# Mutating a nanobody against an MpsC domain protein

The target was a Na+-translocating membrane potential-generating system MpsC domain-containing protein from Peptococcaceae.

Target sequence, possibly a single domain: MSSRKERTAGDDYLGDVKQEIIRCYNQVNQRIFNIGTKWVKVELSDHYIFVIAKHRRVAGNAIVDQKLPILSRMVDVVLLDEFKESLNIELSRQLNLDIETVLKDYDPLTELAGTLIVLNKPL

Starting nanobody: QVQLVESGGGLVQAGGSLRLSCAASGAVSSLHAITWFRQAPGKEREFVAAVHFFNGRTTYLPSVKGRFTISRDNAKNTVYLQMSSLKPEDTAVYYCGGSTGIRTLKPDDFKYWGQGTQVTVSS

The predicted pose of the binder on its target:
Amino acid sequence: MSSRKERTAGDDYLGDVKQEIIRCYNQVNQRIFNIGTKWVKVELSDHYIFVIAKHRRVAGNAIVDQKLPILSRMVDVVLLDEFKESLNIELSRQLNLDIETVLKDYDPLTELAGTLIVLNKPL
Amino acid sequence: QVQLVESGGGLVQAGGSLRLSCAASGAVSSLHAITWFRQAPGKEREFVAAVHFFNGRTTYLPSVKGRFTISRDNAKNTVYLQMSSLKPEDTAVYYCGGSTGIRTLKPDDFKYWGQGTQVTVSS
């Protein structure tokens, strides 16, 4: 008797969609931050796509964080804004999504990034 | 708006073959999938097969996998369901549904439907 749950046909396609979202996320993350991710997880809801990712902070920021923390935060905001715009464009093009907004934050202590993609109409 | 028109149904002996067509017109570029459903008398509509437009993945009801093949002709905006090794239990009205969303396996997720085409498999 097999111990594995059999996947439904819809699970395979949703897996394809999640993989495409991960690919888009990694492509934009590499372009904006010039770093890879340790892992990316995607959850799909009716009006939301939720992405949790783990990645190191951009190299060189540690000195600025220590010496000039306000400047470091200003740079982070600019990079996050650029990431949000780029991700919106890439996901809209690749998956034909109607995106209302992209919200994102990063916690350097845990190295966790959260991204919430809010859709104008359900998936 | 999207319009869907099914054709190709009929009467066939068990073991026989039929090819159903679903011709799409209107705002076809807004579709993420075209899905075949079927409905036998006194039963709910049942998912049969889907073709997903972003990556071409096909998805099948397990009981028809290996016997039915869904395919798309982009030049004609037409999706085909090639049915082989037909059984009396395949008798139903077959409908194509068009989805603008990624979640595409339940009839309630579809706004666009064709009129249906009758398939009758005699013993």
């Amino acid at each position: 008797m097999s111990s594995r749950k059999e996947r439904t046909a819809g699970d395979d396609y949703l897996g394809d969609v999640k993989q495409e979202i991960i690919r888009c996320y990694n492509q934009v993350n590499q372009r904006i931050f010039n770093i890879g991710t340790k892992w990316v997880k995607v959850e799909l809801s009716d009006h939301y796509i939720f992405v949790i990712a783990k990645h190191r902070r951009v190299a060189g920021n540690a000195i600025v964080d220590q010496k000039l923390p306000i400047l470091s935060r200003m740079v982070d905001v600019v990079l996050l804004d650029e990431f949000k715009e780029s991700l919106n464009i890439e996901l809209s093009r690749q998956l034909n999504l109607d995106i209302e907004t992209v919200l994102k934050d990063y916690d350097p202590l845990t190295e966790l990034a959260g991204t919430l993609i809010v859709l104008n109409k359900p998936l | 708006q999207v319009q869907l028109v099914e054709s190709g149904g009929g009467l066939v002996q068990a073991g026989g073959s039929l090819r159903l067509s679903c011709a799409a017109s209107g705002a076809v570029s807004s579709l993420h999938a075209i899905t075949w459903f079927r409905q036998a008398p006194g039963k709910e509509r049942e998912f049969v097969a889907a073709v997903h437009f972003f990556n071409g993945r096909t998805t099948y009801l397990p009981s028809v996998k290996g016997r039915f093949t869904i395919s798309r002709d982009n030049a004609k905006n037409t999706v085909y369901l090639q049915m082989s090794s037909l059984k009396p239990e395949d008798t139903a009205v077959y409908y194509c549904g068009g989805s603008t969303g990624i979640r595409t396996l339940k009839p309630d997720d579809f706004k666009y439907w064709g009129q249906g085409t009758q398939v009758t498999v005699s013993s």

Both chains are numbered sequentially, without an antibody numbering scheme. The target's site centred on a helical face bearing Y13, V17 and the acidic D12, D16 and E20. Around it lay the loop at A9 and G10, a helix end and loop spanning L95 to L97, and the C-terminal K121, P122 and L123.

All structures and binding effects here are model predictions, and experiments might disagree. Each design was made from, and compared with, the best one so far, called the reference.

## T59->R

Bearing T59->R, the nanobody was predicted to bind less strongly than the starting reference. In CDR2, T59 had rested against target A9, whereas the arginine design could not be placed reliably. A long, charged side chain may fit poorly there.

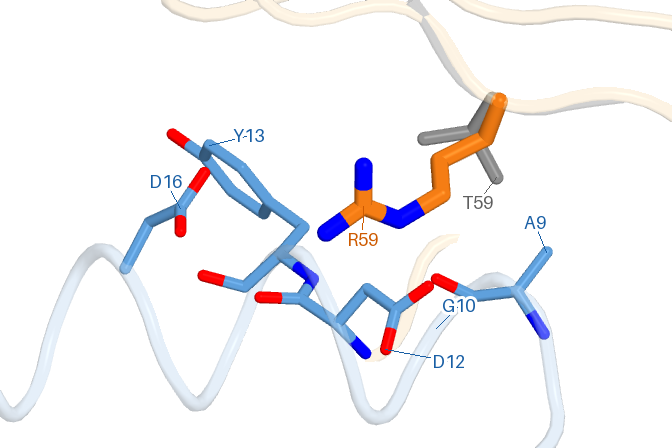
T59->R overlaid on the earlier pose near target A9, D12 and Y13, with the old side chain gray, the new one orange and target residues blue. The close-ups each come from a single predicted structure, whose polar contacts are dashed; only those that persist from model to model count as bonds in the text.

## H32->N

With H32->N in place, the design outperformed the reference in predicted binding and replaced it. In CDR1, H32 had hydrogen-bonded to the backbone of target L95 and leaned on target N96. Asparagine hydrogen-bonded to N96 instead, suggesting that a compact amide suits this polar loop.

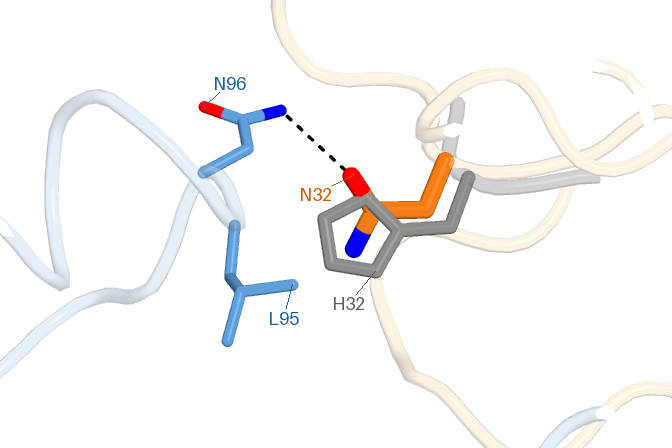
H32->N beside target L95 and N96.

## N32->M, N55->L and I102->W

For N32->M, N55->L and I102->W together, computed binding was far weaker, and the pose was uncertain. The binder's N32 and N55 had hydrogen-bonded to target N96 and D16, respectively, a role that hydrophobic side chains fill poorly. Its I102, in CDR3, had nestled among target Y13, V17, L97 and L123, where tryptophan may be too large. Any of these changes could be responsible.

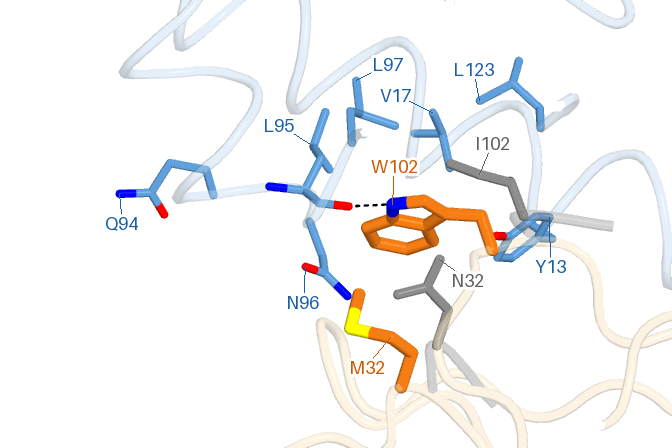
I102->W and N32->M with target Y13, V17, N96 and L123.

## T59->I

The thing to know about T59->I is that it weakened the predicted interaction. No dependable pose showed whether the binder's contact with target A9 survived. Isoleucine is branched like threonine but larger and without a hydroxyl. Taken with the arginine result, this suggests that the position prefers a small side chain.

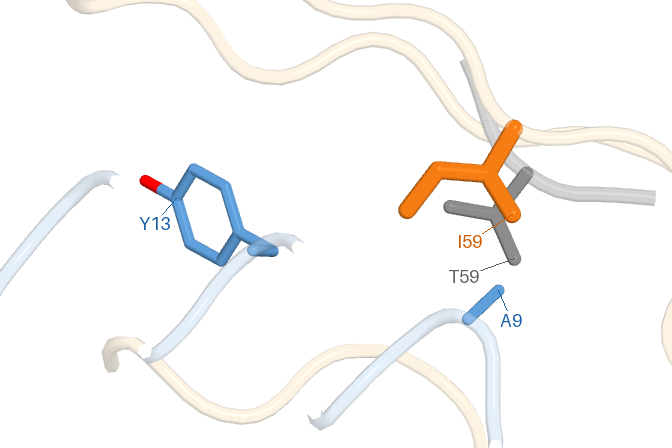
T59->I near target A9 and Y13.

## S29->E, L31->F and G101->E

S29->E, L31->F and G101->E were together expected to weaken binding. The binder's S29 had bonded to target N96 through its backbone, while L31 only grazed N96 and G101 brushed target P122 and L123. Added negative charge might be unwelcome near an acidic site, but without a settled pose the cause stayed open.

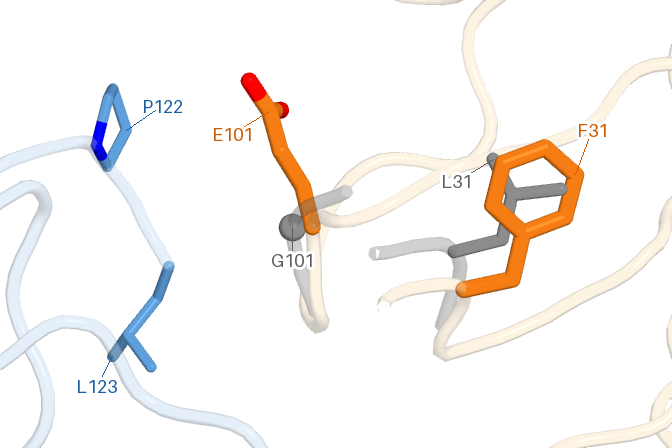
G101->E and L31->F, with target P122 and L123.

## F54->Y and T100->I

Bearing F54->Y and T100->I, the nanobody was modelled as binding far less strongly and had no clear placement. Its CDR2 residue F54 had lain against target Y13, D16, E20 and L95, while T100 in CDR3 just reached target K121. Tyrosine's hydroxyl may be hard to accommodate in a close-packed spot, though the isoleucine could also have contributed.

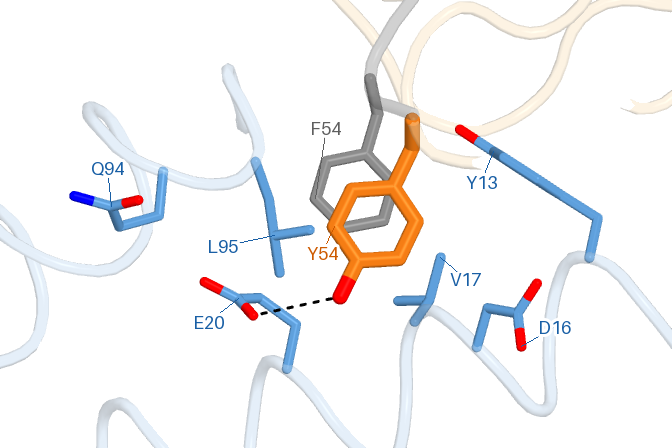
F54->Y among target Y13, D16, E20 and L95.

## N32->Y, T100->W and G101->W

With N32->Y, T100->W and G101->W in place, predicted binding fell far below the reference. Large rings replaced the binder's amide that had bonded to target N96 and the small residues that had skimmed target K121 to L123. Crowding is plausible, although the pose was too doubtful to confirm it.

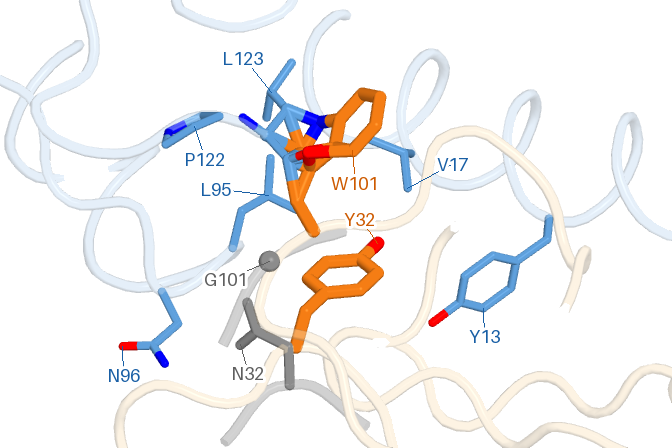
N32->Y and G101->W with target L95, N96, P122 and L123.

## F54->Y and L105->H

For F54->Y with L105->H, computed binding was far weaker, and the complex could not be modelled with confidence. The binder's L105, in CDR3, had rested on target G10, and F54 on the patch around target Y13 and L95. A second large loss involving Y54 cast suspicion on tyrosine, but it was never tested alone.

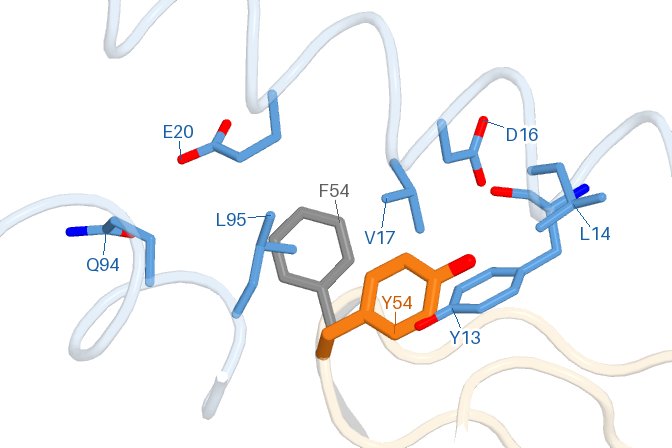
F54->Y overlaid on the earlier pose among target Y13, D16, E20 and L95.

## F54->L, G101->Q, D109->Y and F110->Y

Together, F54->L, G101->Q, D109->Y and F110->Y strengthened the predicted interaction, and all entered the reference. The binder's L54 kept the packing on target Y13, E20 and L95 but no longer reached D16. Where glycine had hardly touched, Q101 hydrogen-bonded to the backbone of target P122 and L123 and lay against L123.

Binder positions 109 and 110 made no lasting target contact before or after. The glutamine offers an appealing explanation, since an amide can pair with exposed backbone, but no design isolated its effect.

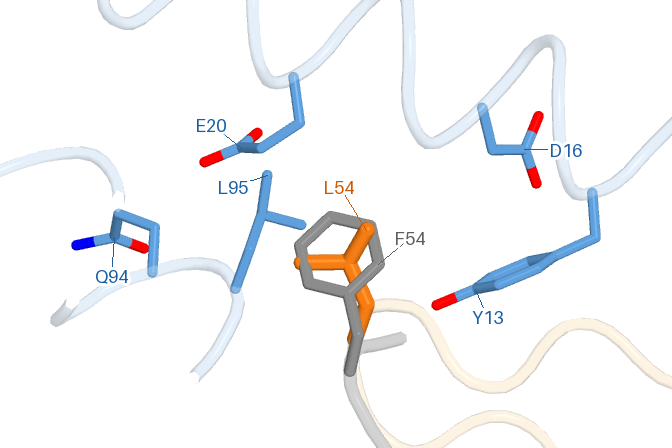
F54->L beside target Y13, E20 and L95.

## S30->I

S30->I was expected to weaken binding and was dropped. Serine and isoleucine at this CDR1 position both merely grazed target N96, and the binder's N32 even gained a hydrogen bond to the backbone of target L95. The contacts did not explain the loss.

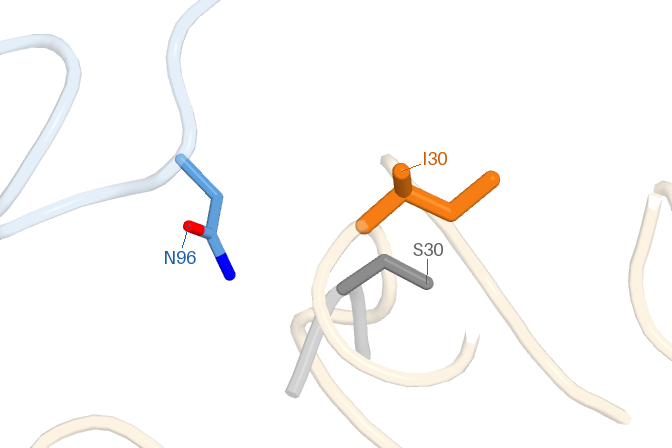
S30->I near target N96.

## S30->K, H52->L, R57->L and Q101->W

Bearing S30->K, H52->L, R57->L and Q101->W, the nanobody was predicted to bind far less strongly, with no trustworthy pose. Its S30 had been peripheral, but H52 had packed against target Y13. Its R57 had covered target D12, Y13 and D16 and formed a salt bridge with D16, which leucine cannot do. The binder also gave up the amide that bonded to the target's C-terminal backbone, so several losses may have added up.

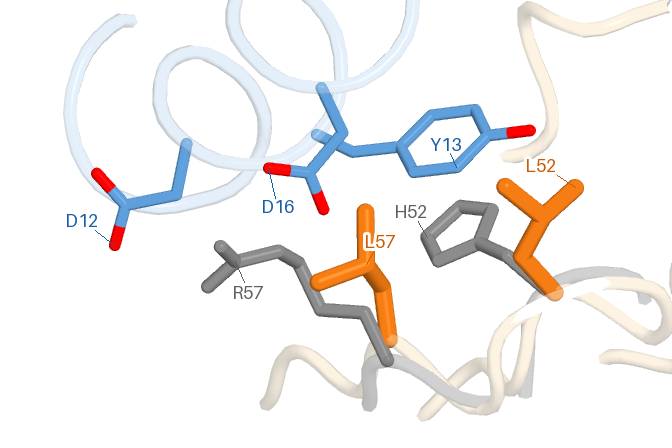
R57->L and H52->L overlaid on the earlier pose beside target D12, Y13 and D16.

## S29->G and L105->E

With S29->G and L105->E in place, the design surpassed the reference in modelled binding, and both mutations were kept. The binder's G29 preserved the backbone hydrogen bond to target N96, which needs no side chain. Its L105 had by then been resting on target A9, whereas E105 made no persistent contact. Nothing in these contacts accounted for the gain.

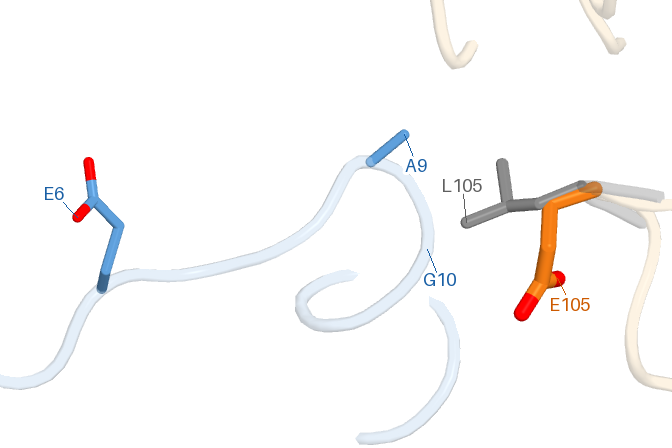
L105->E near target E6, A9 and G10.

## S30->I, T104->V and K106->R

For S30->I, T104->V and K106->R together, computed binding was stronger, making this design the reference. The binder's I30 still only brushed target N96, and positions 104 and 106 had no stable target contact before or after. New packing appeared elsewhere in CDR3: Q101 on target K121, R103 on target L14, and Y109 on target P122.

The mutations may have helped indirectly by adjusting that loop. S30->I alone had lowered predicted binding in an earlier reference, so its inclusion here does not show that it helped.

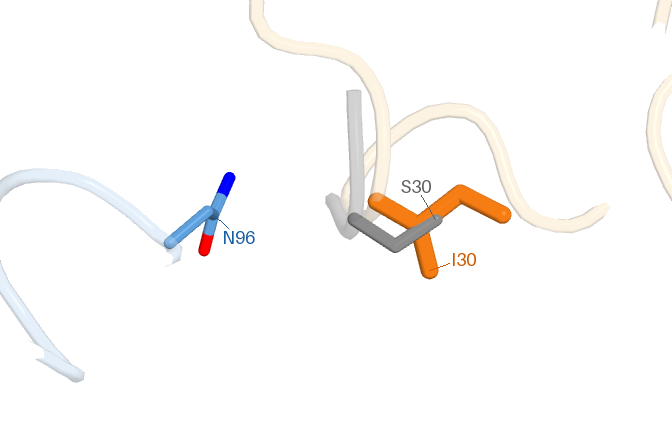
S30->I beside target N96.

## H52->R and L54->W

Combining H52->R and L54->W greatly weakened the predicted interaction and left the binder's placement unclear. Both original residues had packed on target Y13, with L54 also reaching target E20 and L95. Enlarging these CDR2 neighbours together may have overfilled the space against the helix.

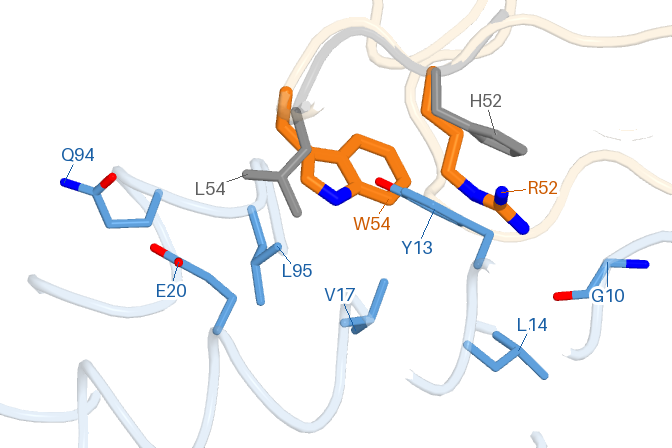
L54->W and H52->R overlaid on the earlier pose near target Y13, E20 and L95.

## L54->F, R103->I and Y109->F

L54->F, R103->I and Y109->F were expected to leave binding about unchanged, so the reference stayed. The binder's F54 met the same target residues as leucine, and F109 still lay on target P122. Its I103 lost target L14 but kept both the packing and the backbone-to-backbone hydrogen bond with target L123.

The binder's E105 and R106 gained hydrogen bonds to the backbone of target G10 and L123, respectively, while N32 lost its bond to target L95. These shifts may have balanced out.

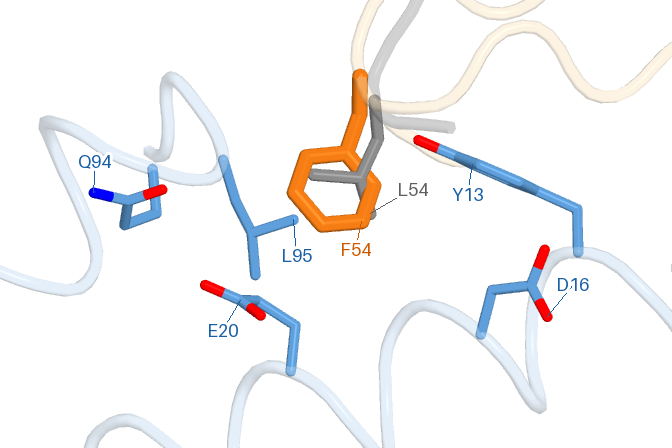
L54->F beside target Y13, E20 and L95.

## L54->N

Bearing L54->N, the nanobody was predicted to bind far less strongly, and no convincing pose emerged. Asparagine is close to leucine in size but polar. This single mutation therefore suggests that the binder's packing against target Y13, E20 and L95 depends on a nonpolar side chain.

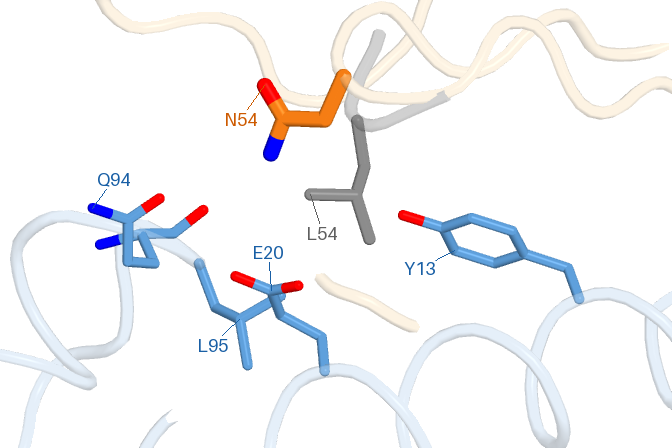
L54->N overlaid on the earlier pose beside target Y13, E20 and L95.

## The final design and what the predictions favor

The best design was the reference completed by S30->I, T104->V and K106->R. It also carried S29->G, H32->N, F54->L, G101->Q, L105->E, D109->Y and F110->Y. Its predicted binding was far stronger than the starting nanobody's, and its interface was modelled with confidence.

Final sequence: QVQLVESGGGLVQAGGSLRLSCAASGAVGILNAITWFRQAPGKEREFVAAVHFLNGRTTYLPSVKGRFTISRDNAKNTVYLQMSSLKPEDTAVYYCGGSTQIRVERPDYYKYWGQGTQVTVSS

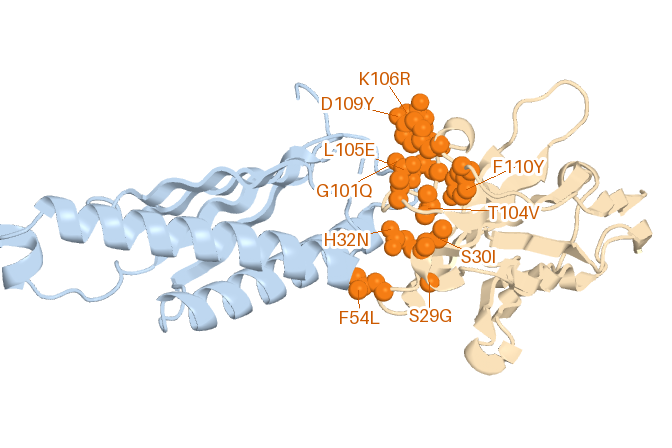
The whole final complex, with the target pale blue, the binder pale orange and side chains that differ from the start as orange spheres.

The predictions favor a nonpolar core around target Y13, with leucine or phenylalanine at binder position 54 and I102 reaching target V17, L97 and L123. Beside these, the best design kept H52 on target Y13, with N55 and the positive R57 pairing with target D16. Its small T59 and framework F47 rested on target A9.

At the edges, the predictions favor compact hydrogen-bonding groups: binder N32 for target L95 and N96, and, with less direct evidence, Q101 for the target's C-terminal backbone. The binder's T100 bonded to target K121, its R103 backbone held target L123, and Y109 covered target P122.

The clearest things to avoid are asparagine at binder position 54 and the larger arginine or isoleucine at 59. Tyrosine at 54, tryptophan at 54 or 100 to 102, and hydrophobic replacements for N32, N55 or R57 also appeared disfavored, though only in combination with other mutations.